Designing a small helical binder for a Tudor domain protein

The target is the hypervirulence associated protein TUDOR domain-containing protein, or possibly a single domain of it. Its site lies mostly on beta strands, where hydrophobic side chains sit among charged and polar ones.

Target sequence: MGLSEGSTVSWSWGNGTGTGTIKEVHTEKVTKTIKGSEITRNGSEDDPAYFIEQDDGSEVLKGHSEVEEA

Starting binder, 88 residues: SNEAAQTALLLKIAASVKGELRDMAANVEGDSVEDKFERLDAYLSDMFANFDDQVKANGISAKVHKKYAKSVYKQMDDIVQARKRQIA

The two are predicted to dock like this:
Amino acid sequence: MGLSEGSTVSWSWGNGTGTGTIKEVHTEKVTKTIKGSEITRNGSEDDPAYFIEQDDGSEVLKGHSEVEEA
Amino acid sequence: SNEAAQTALLLKIAASVKGELRDMAANVEGDSVEDKFERLDAYLSDMFANFDDQVKANGISAKVHKKYAKSVYKQMDDIVQARKRQIA
């Protein structure tokens, strides 16, 4: 159903594109501290929440519906 | 090599991203307070990444970025937290 840890994904916003590697897959509510803020996403089996790390070490929390396998 | 010019550009990027975040937060929709809070968190995380990417795309050095990033992230967080208090 969803993607696996280690998968490379991309997403777009405005005029840019981000990419990163899935480090954790959450099919339930998950909270991560990102840039000093607590960010909560509600993962599910149909729309897992992915904890993603970019090449520069930046961390992003995205839902399955917000990313594409790269 | 112009650190002052890079700082000015970074601050313009920051103002633009904060403005966009304020607009998105003001217009947040959801079926419940919890849904709205999750969307606000998603907006915040998206804007963190957007800010970082714009800084890089404009050739702003890592040194200048690191110098201001923490305060910019805090200002964005303040926007989201203020909106959450209005909704709560």

The binder works mainly through its second helix. Its Glu34, Glu38, Asp46 and Asp52 form salt bridges with the target's Lys29, Arg41, Lys62 and Lys35, respectively, while its Leu44 and Phe48 rest against target isoleucines. The third helix contributes Tyr73 and Asp77.

Every structure and effect here is computed, not measured. Each mutant carries one or more swaps in the binder and is compared with the incumbent, the best design so far.

The mutant carrying A42Y, L44G and D52L is predicted to associate far less readily than the starting design. These second-helix positions originally meet the target's Arg41, Ile39 and Lys35. The mutant cannot be placed reliably, so crowding, lost packing and a lost charge pair are all possible causes.

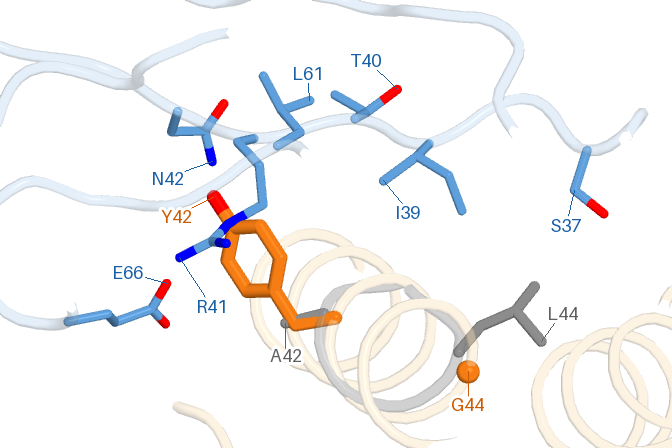
A42Y and L44G overlaid on the earlier pose near target Ile39 and Arg41, with old side chains gray, new ones orange and target residues blue. Throughout, dashed lines are the polar contacts of just the one model drawn; the discussion ignores those that don't recur across predictions.

Once S45A is made, the predicted interaction is undermined. Ser45, on the second helix, grazes the target's Ile34, Ile39, Val60 and Leu61, whereas alanine grazes only Ile39. Binder Glu38 also loses a hydrogen bond to target Asn42. The hydroxyl may help seat the helix, though such light contacts explain little.

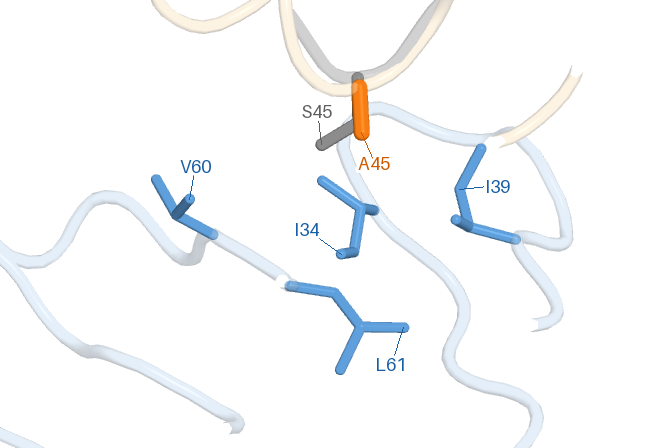
S45A beside target Ile34, Ile39, Val60 and Leu61.

The way I see it, E38D is a predicted gain for binding. Aspartate, one methylene shorter, keeps the salt bridge to target Arg41 and the hydrogen bond to the Asn42 backbone, while giving up the one to its side chain. Binder Glu34 and Asp77 gain packing against target Asn42 and Ser37, suggesting a closer fit. This mutant becomes the incumbent.

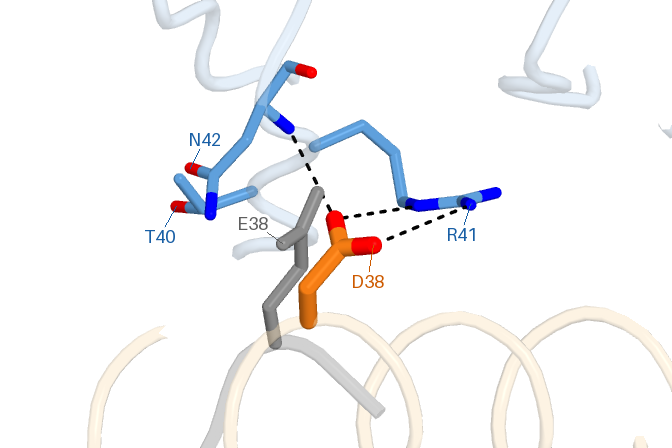
E38D beside target Thr40, Arg41 and Asn42.

The D52N mutant is expected to associate about as readily as the incumbent, which stays. The amide trades the salt bridge with target Lys35 for hydrogen bonds to target Asp56 and Ser58. Elsewhere, binder Ser45 gains a bond to the backbone of target Leu61, but binder Asp46 nears the like-charged target Glu66. Gains and losses plausibly cancel.

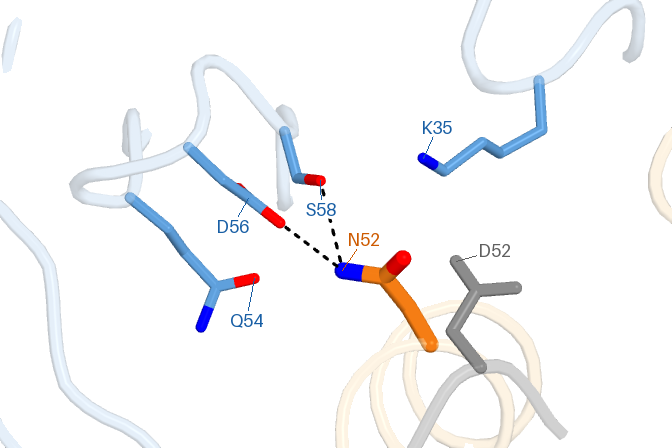
D52N among target Lys35, Asp56 and Ser58.

Once S45W, N50L and D77Q are made, the modelled interaction is severely undermined. In the incumbent, Ser45 brushes target Val60 and Leu61, Asn50 lies against target Trp13, and Asp77 hydrogen-bonds to target Ser37. No dependable arrangement emerges afterward. Tryptophan may be too bulky for the serine's place, but the three effects cannot be separated.

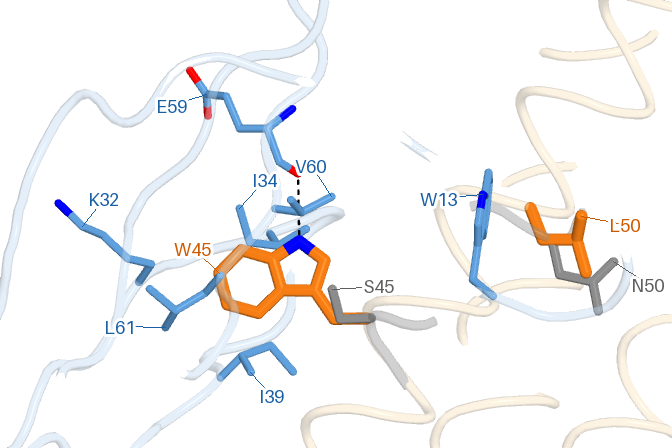
S45W and N50L near target Trp13, Val60 and Leu61.

I read E34R, F48M and Y73T together as a large predicted loss, with the mutant's placement left uncertain. Arginine puts a positive charge where an acid paired with target Lys29. The other swaps remove the two rings that lie against target Lys35, one of which also covers Ile34 and Ser37. Either repulsion or poorer packing could matter.

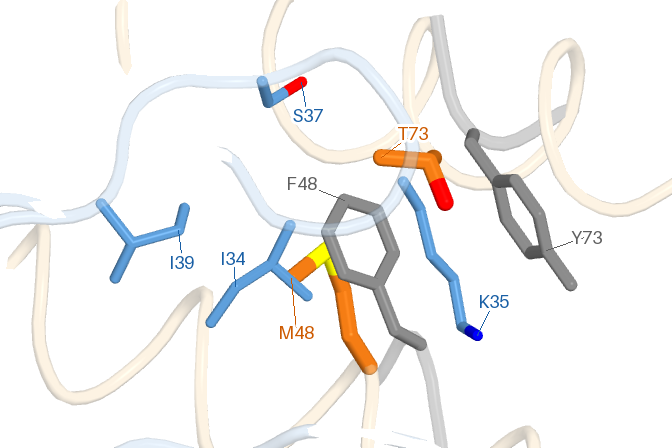
F48M and Y73T near target Ile34, Lys35 and Ser37.

With E34H, L44W and F48Q, the binder is predicted to associate far less readily. It gives up the acid facing target Lys29, enlarges the side chain on target Ile39, and offers target Ile34 a polar amide in place of a ring. Each is a plausible cost, but there is no trustworthy model of the new contacts.

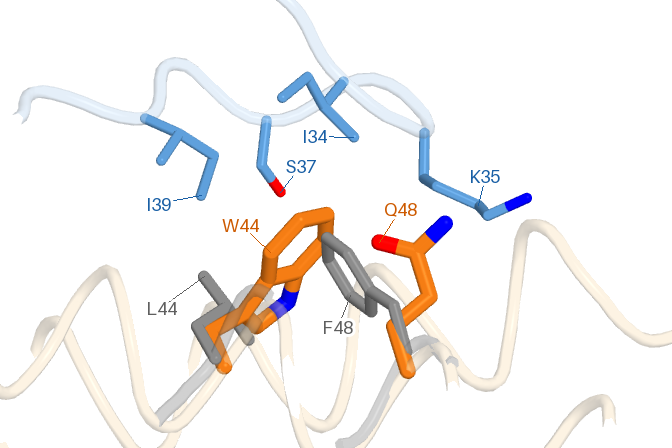
F48Q and L44W overlaid on the earlier pose near target Ile34, Lys35 and Ile39.

Once D52K, K56A and D77N are made, the computed interaction is weakened. Binder position 52 abandons target Lys35 for target Asp56 and Ser58, taking over the salt bridge that binder Lys56 used to make. The new Ala56 has no lasting partner, and Asn77 touches target Ser37 without the former hydrogen bond. The rearranged pairing apparently fails to repay these losses.

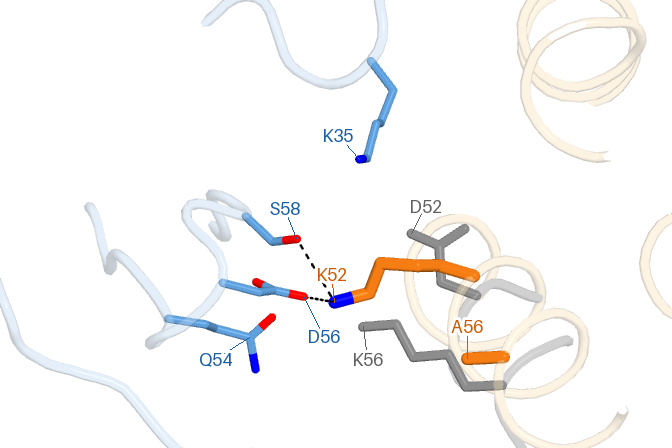
D52K and K56A among target Lys35, Asp56 and Ser58.

To my eye, E20D, D23E and E34D amount to a non-event for predicted binding, and none is kept. The first two sit on the first helix and hold no contact with the target before or after. Asp34 loses the packing against target Asn42 but still hydrogen-bonds to it and pairs with target Lys29, so either acid seems to reach.

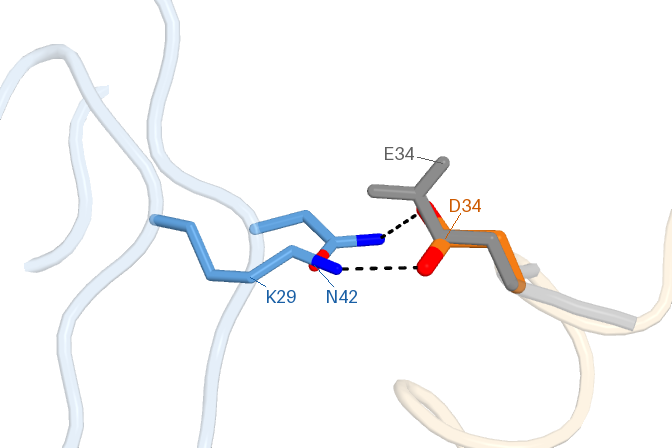
E34D beside target Lys29 and Asn42.

The L44F mutant is predicted to associate far less readily than the incumbent. Leucine rests on target Ile39, and phenylalanine touches both Ile39 and Ser37, so the contacts alone do not explain the drop. Perhaps the rigid, larger ring fits poorly where a branched side chain fits well. Touching more of the target is no guarantee of improvement.

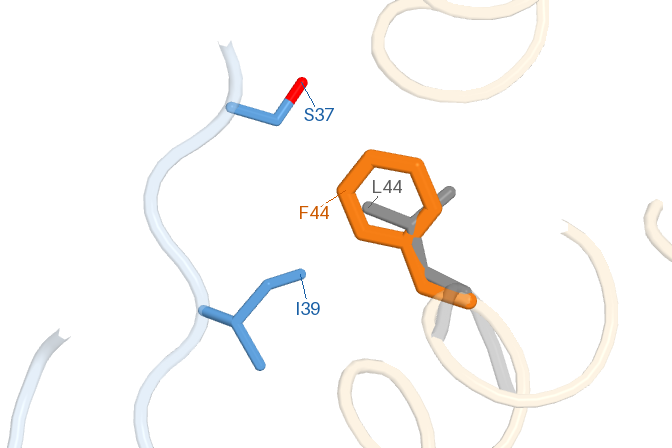
L44F beside target Ser37 and Ile39.

Once Q6E, D38E and Q86E are made, the predicted interaction is undermined. Positions 6 and 86, on the first and third helices, have no stable target partners. Binder Glu38 regains its extra hydrogen bond to target Asn42, but the packing that Glu34 and Asp77 acquired with E38D disappears. This mirrors the earlier single swap, although the added charges may contribute.

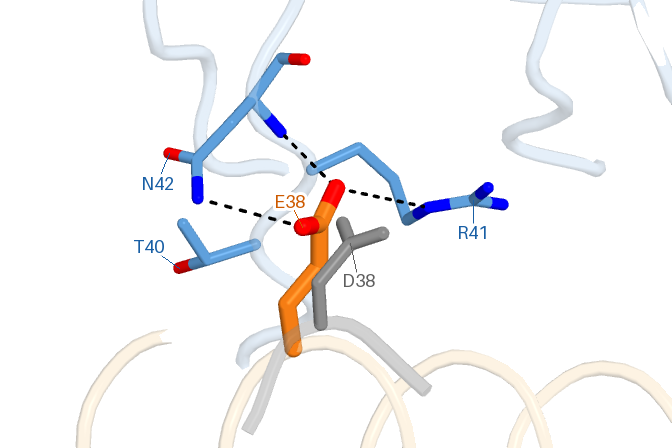
D38E beside target Thr40, Arg41 and Asn42.

As I see it, D53N leaves predicted binding about where it was, and the incumbent stands. Aspartate at this second-helix position only skims target Trp13 and Thr17, while asparagine settles against Trp13. Neither the charge nor the added packing seems to count for much.

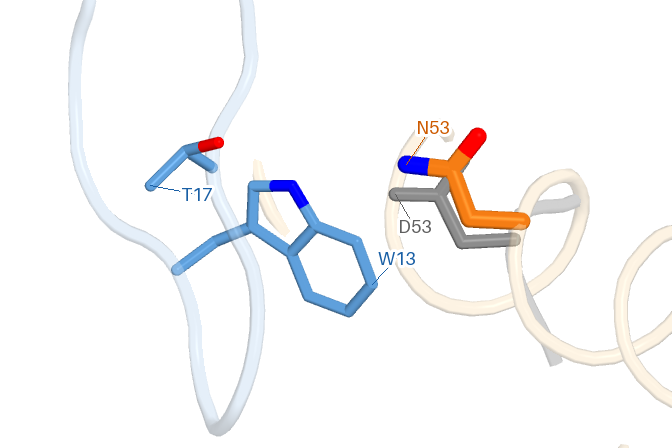
D53N near target Trp13 and Thr17.

The mutant with G19A, D38E and A42G is expected to associate less readily. Position 19, on the first helix, holds no target contact, and position 42 only grazes target Arg41 either way. With the longer acid, binder Glu34 and Asp77 again lose packing, and new contacts with target Trp13 evidently do not compensate. Glycine may also loosen the second helix.

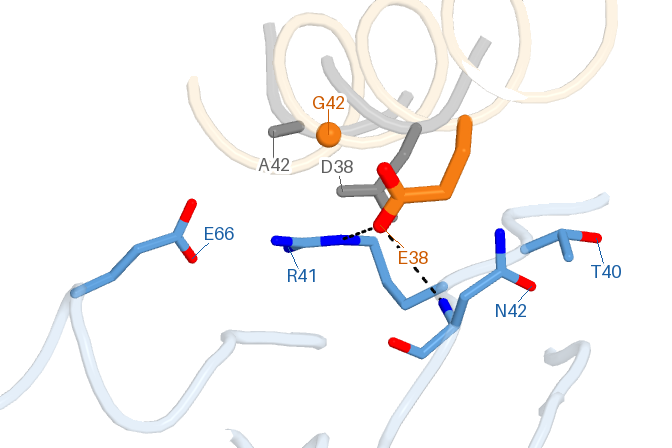
D38E and A42G near target Arg41, Asn42 and Glu66.

Once D38V, F48E and A49M are made, the modelled interaction is badly undermined. Valine cannot keep the salt bridge to target Arg41. Glutamate still touches target Lys35 but loses the ring's packing on Ile34 and Ser37. Methionine, on the second helix, adds target Trp11 to alanine's contact with Trp13, but any benefit appears to be overwhelmed.

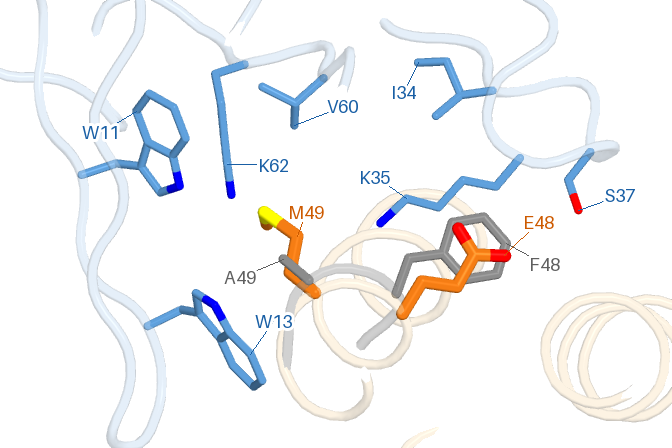
F48E and A49M near target Trp11, Trp13, Ile34 and Lys35.

I take D46E, F48A and Y73G together as a large loss for predicted binding. The swaps lengthen the acid paired with target Lys62 and strip away both rings around target Lys35. Lost packing is a reasonable suspicion, but the mutant finds no convincing position on the target, and no single swap can be blamed.

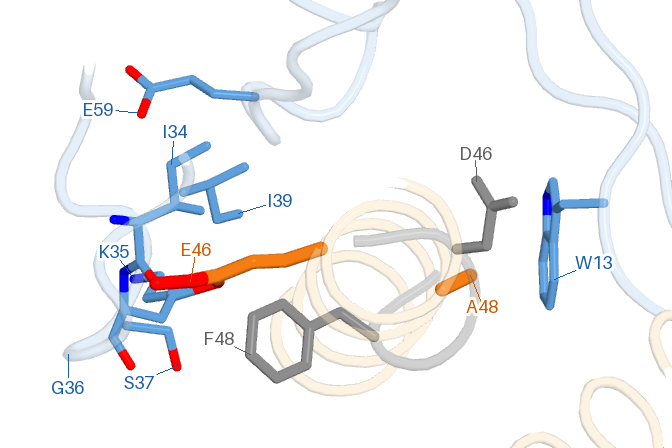
F48A and D46E near target Trp13, Ile34, Lys35 and Ser37.

The A49I mutant is predicted to associate about as readily as the incumbent and is not carried forward. Isoleucine keeps alanine's contact with target Trp13 and also reaches target Val60. There seems to be room here, but little reward for filling it with hydrocarbon.

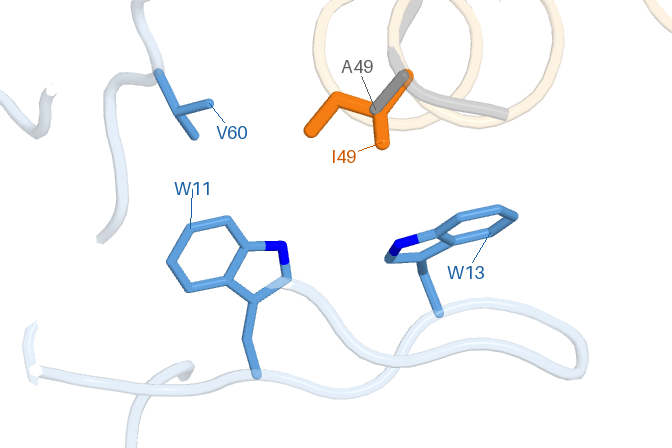
A49I beside target Trp11, Trp13 and Val60.

Once E34D, A49D and D53N are made, the predicted interaction is strengthened, and all three are kept. Asp34 holds on to target Lys29 and Asn42, while Asn53 has no persistent contact. Asp49 exchanges alanine's packing on target Trp13 for glancing contacts that include target Lys35 and Lys62. Because E34D and D53N appeared in earlier neutral mutants, attraction between Asp49 and these lysines is a tempting explanation, but A49D is never tested alone and forms no salt bridge.

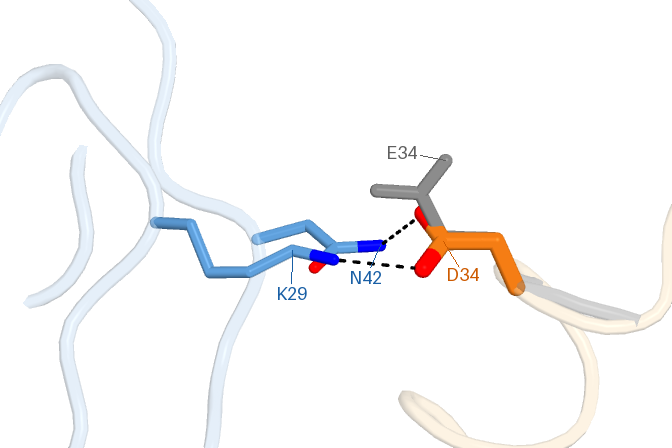
E34D beside target Lys29 and Asn42.

The best design overall thus carries E34D, E38D, A49D and D53N, and its interface is predicted with confidence.

Final sequence: SNEAAQTALLLKIAASVKGELRDMAANVEGDSVDDKFDRLDAYLSDMFDNFDNQVKANGISAKVHKKYAKSVYKQMDDIVQARKRQIA

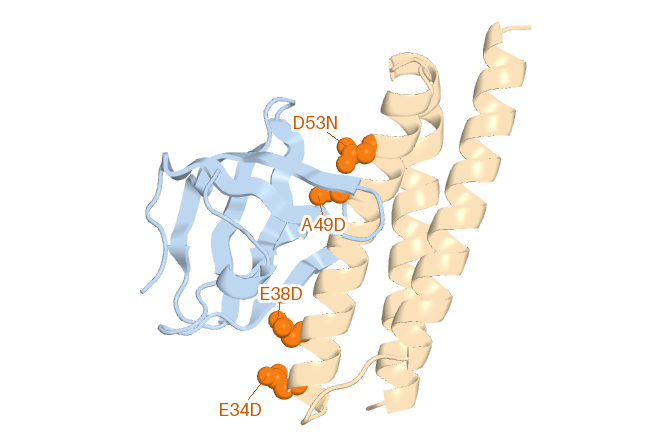
The whole final complex, with the target pale blue, the binder pale orange and side chains that differ from the start as orange spheres.

What does this target want? The predictions favor an acidic helix face, with binder positions 34, 38, 46 and 52 opposite the target's Lys29, Arg41, Lys62 and Lys35. Aspartate is preferred to glutamate at 38, either acid serves at 34, and asparagine is tolerated at 52. Aspartate at 49 belongs to the best combination. Binder Lys56 pairs with target Asp56, and binder Asp41 and Asp77 hydrogen-bond to the target's Thr40 backbone and Ser37.

For packing, the predictions favor binder Leu44 on target Ile39, with serine next door at 45. They also support keeping binder Phe48 and Tyr73 around target Lys35, although that evidence comes only from combined swaps. In the final model, binder Met24, Asp46, Met47 and Asn50 gather around target Trp13. The changes to avoid are phenylalanine at 44, alanine at 45, and combinations that remove the ring at 48 or disrupt several polar contacts at once.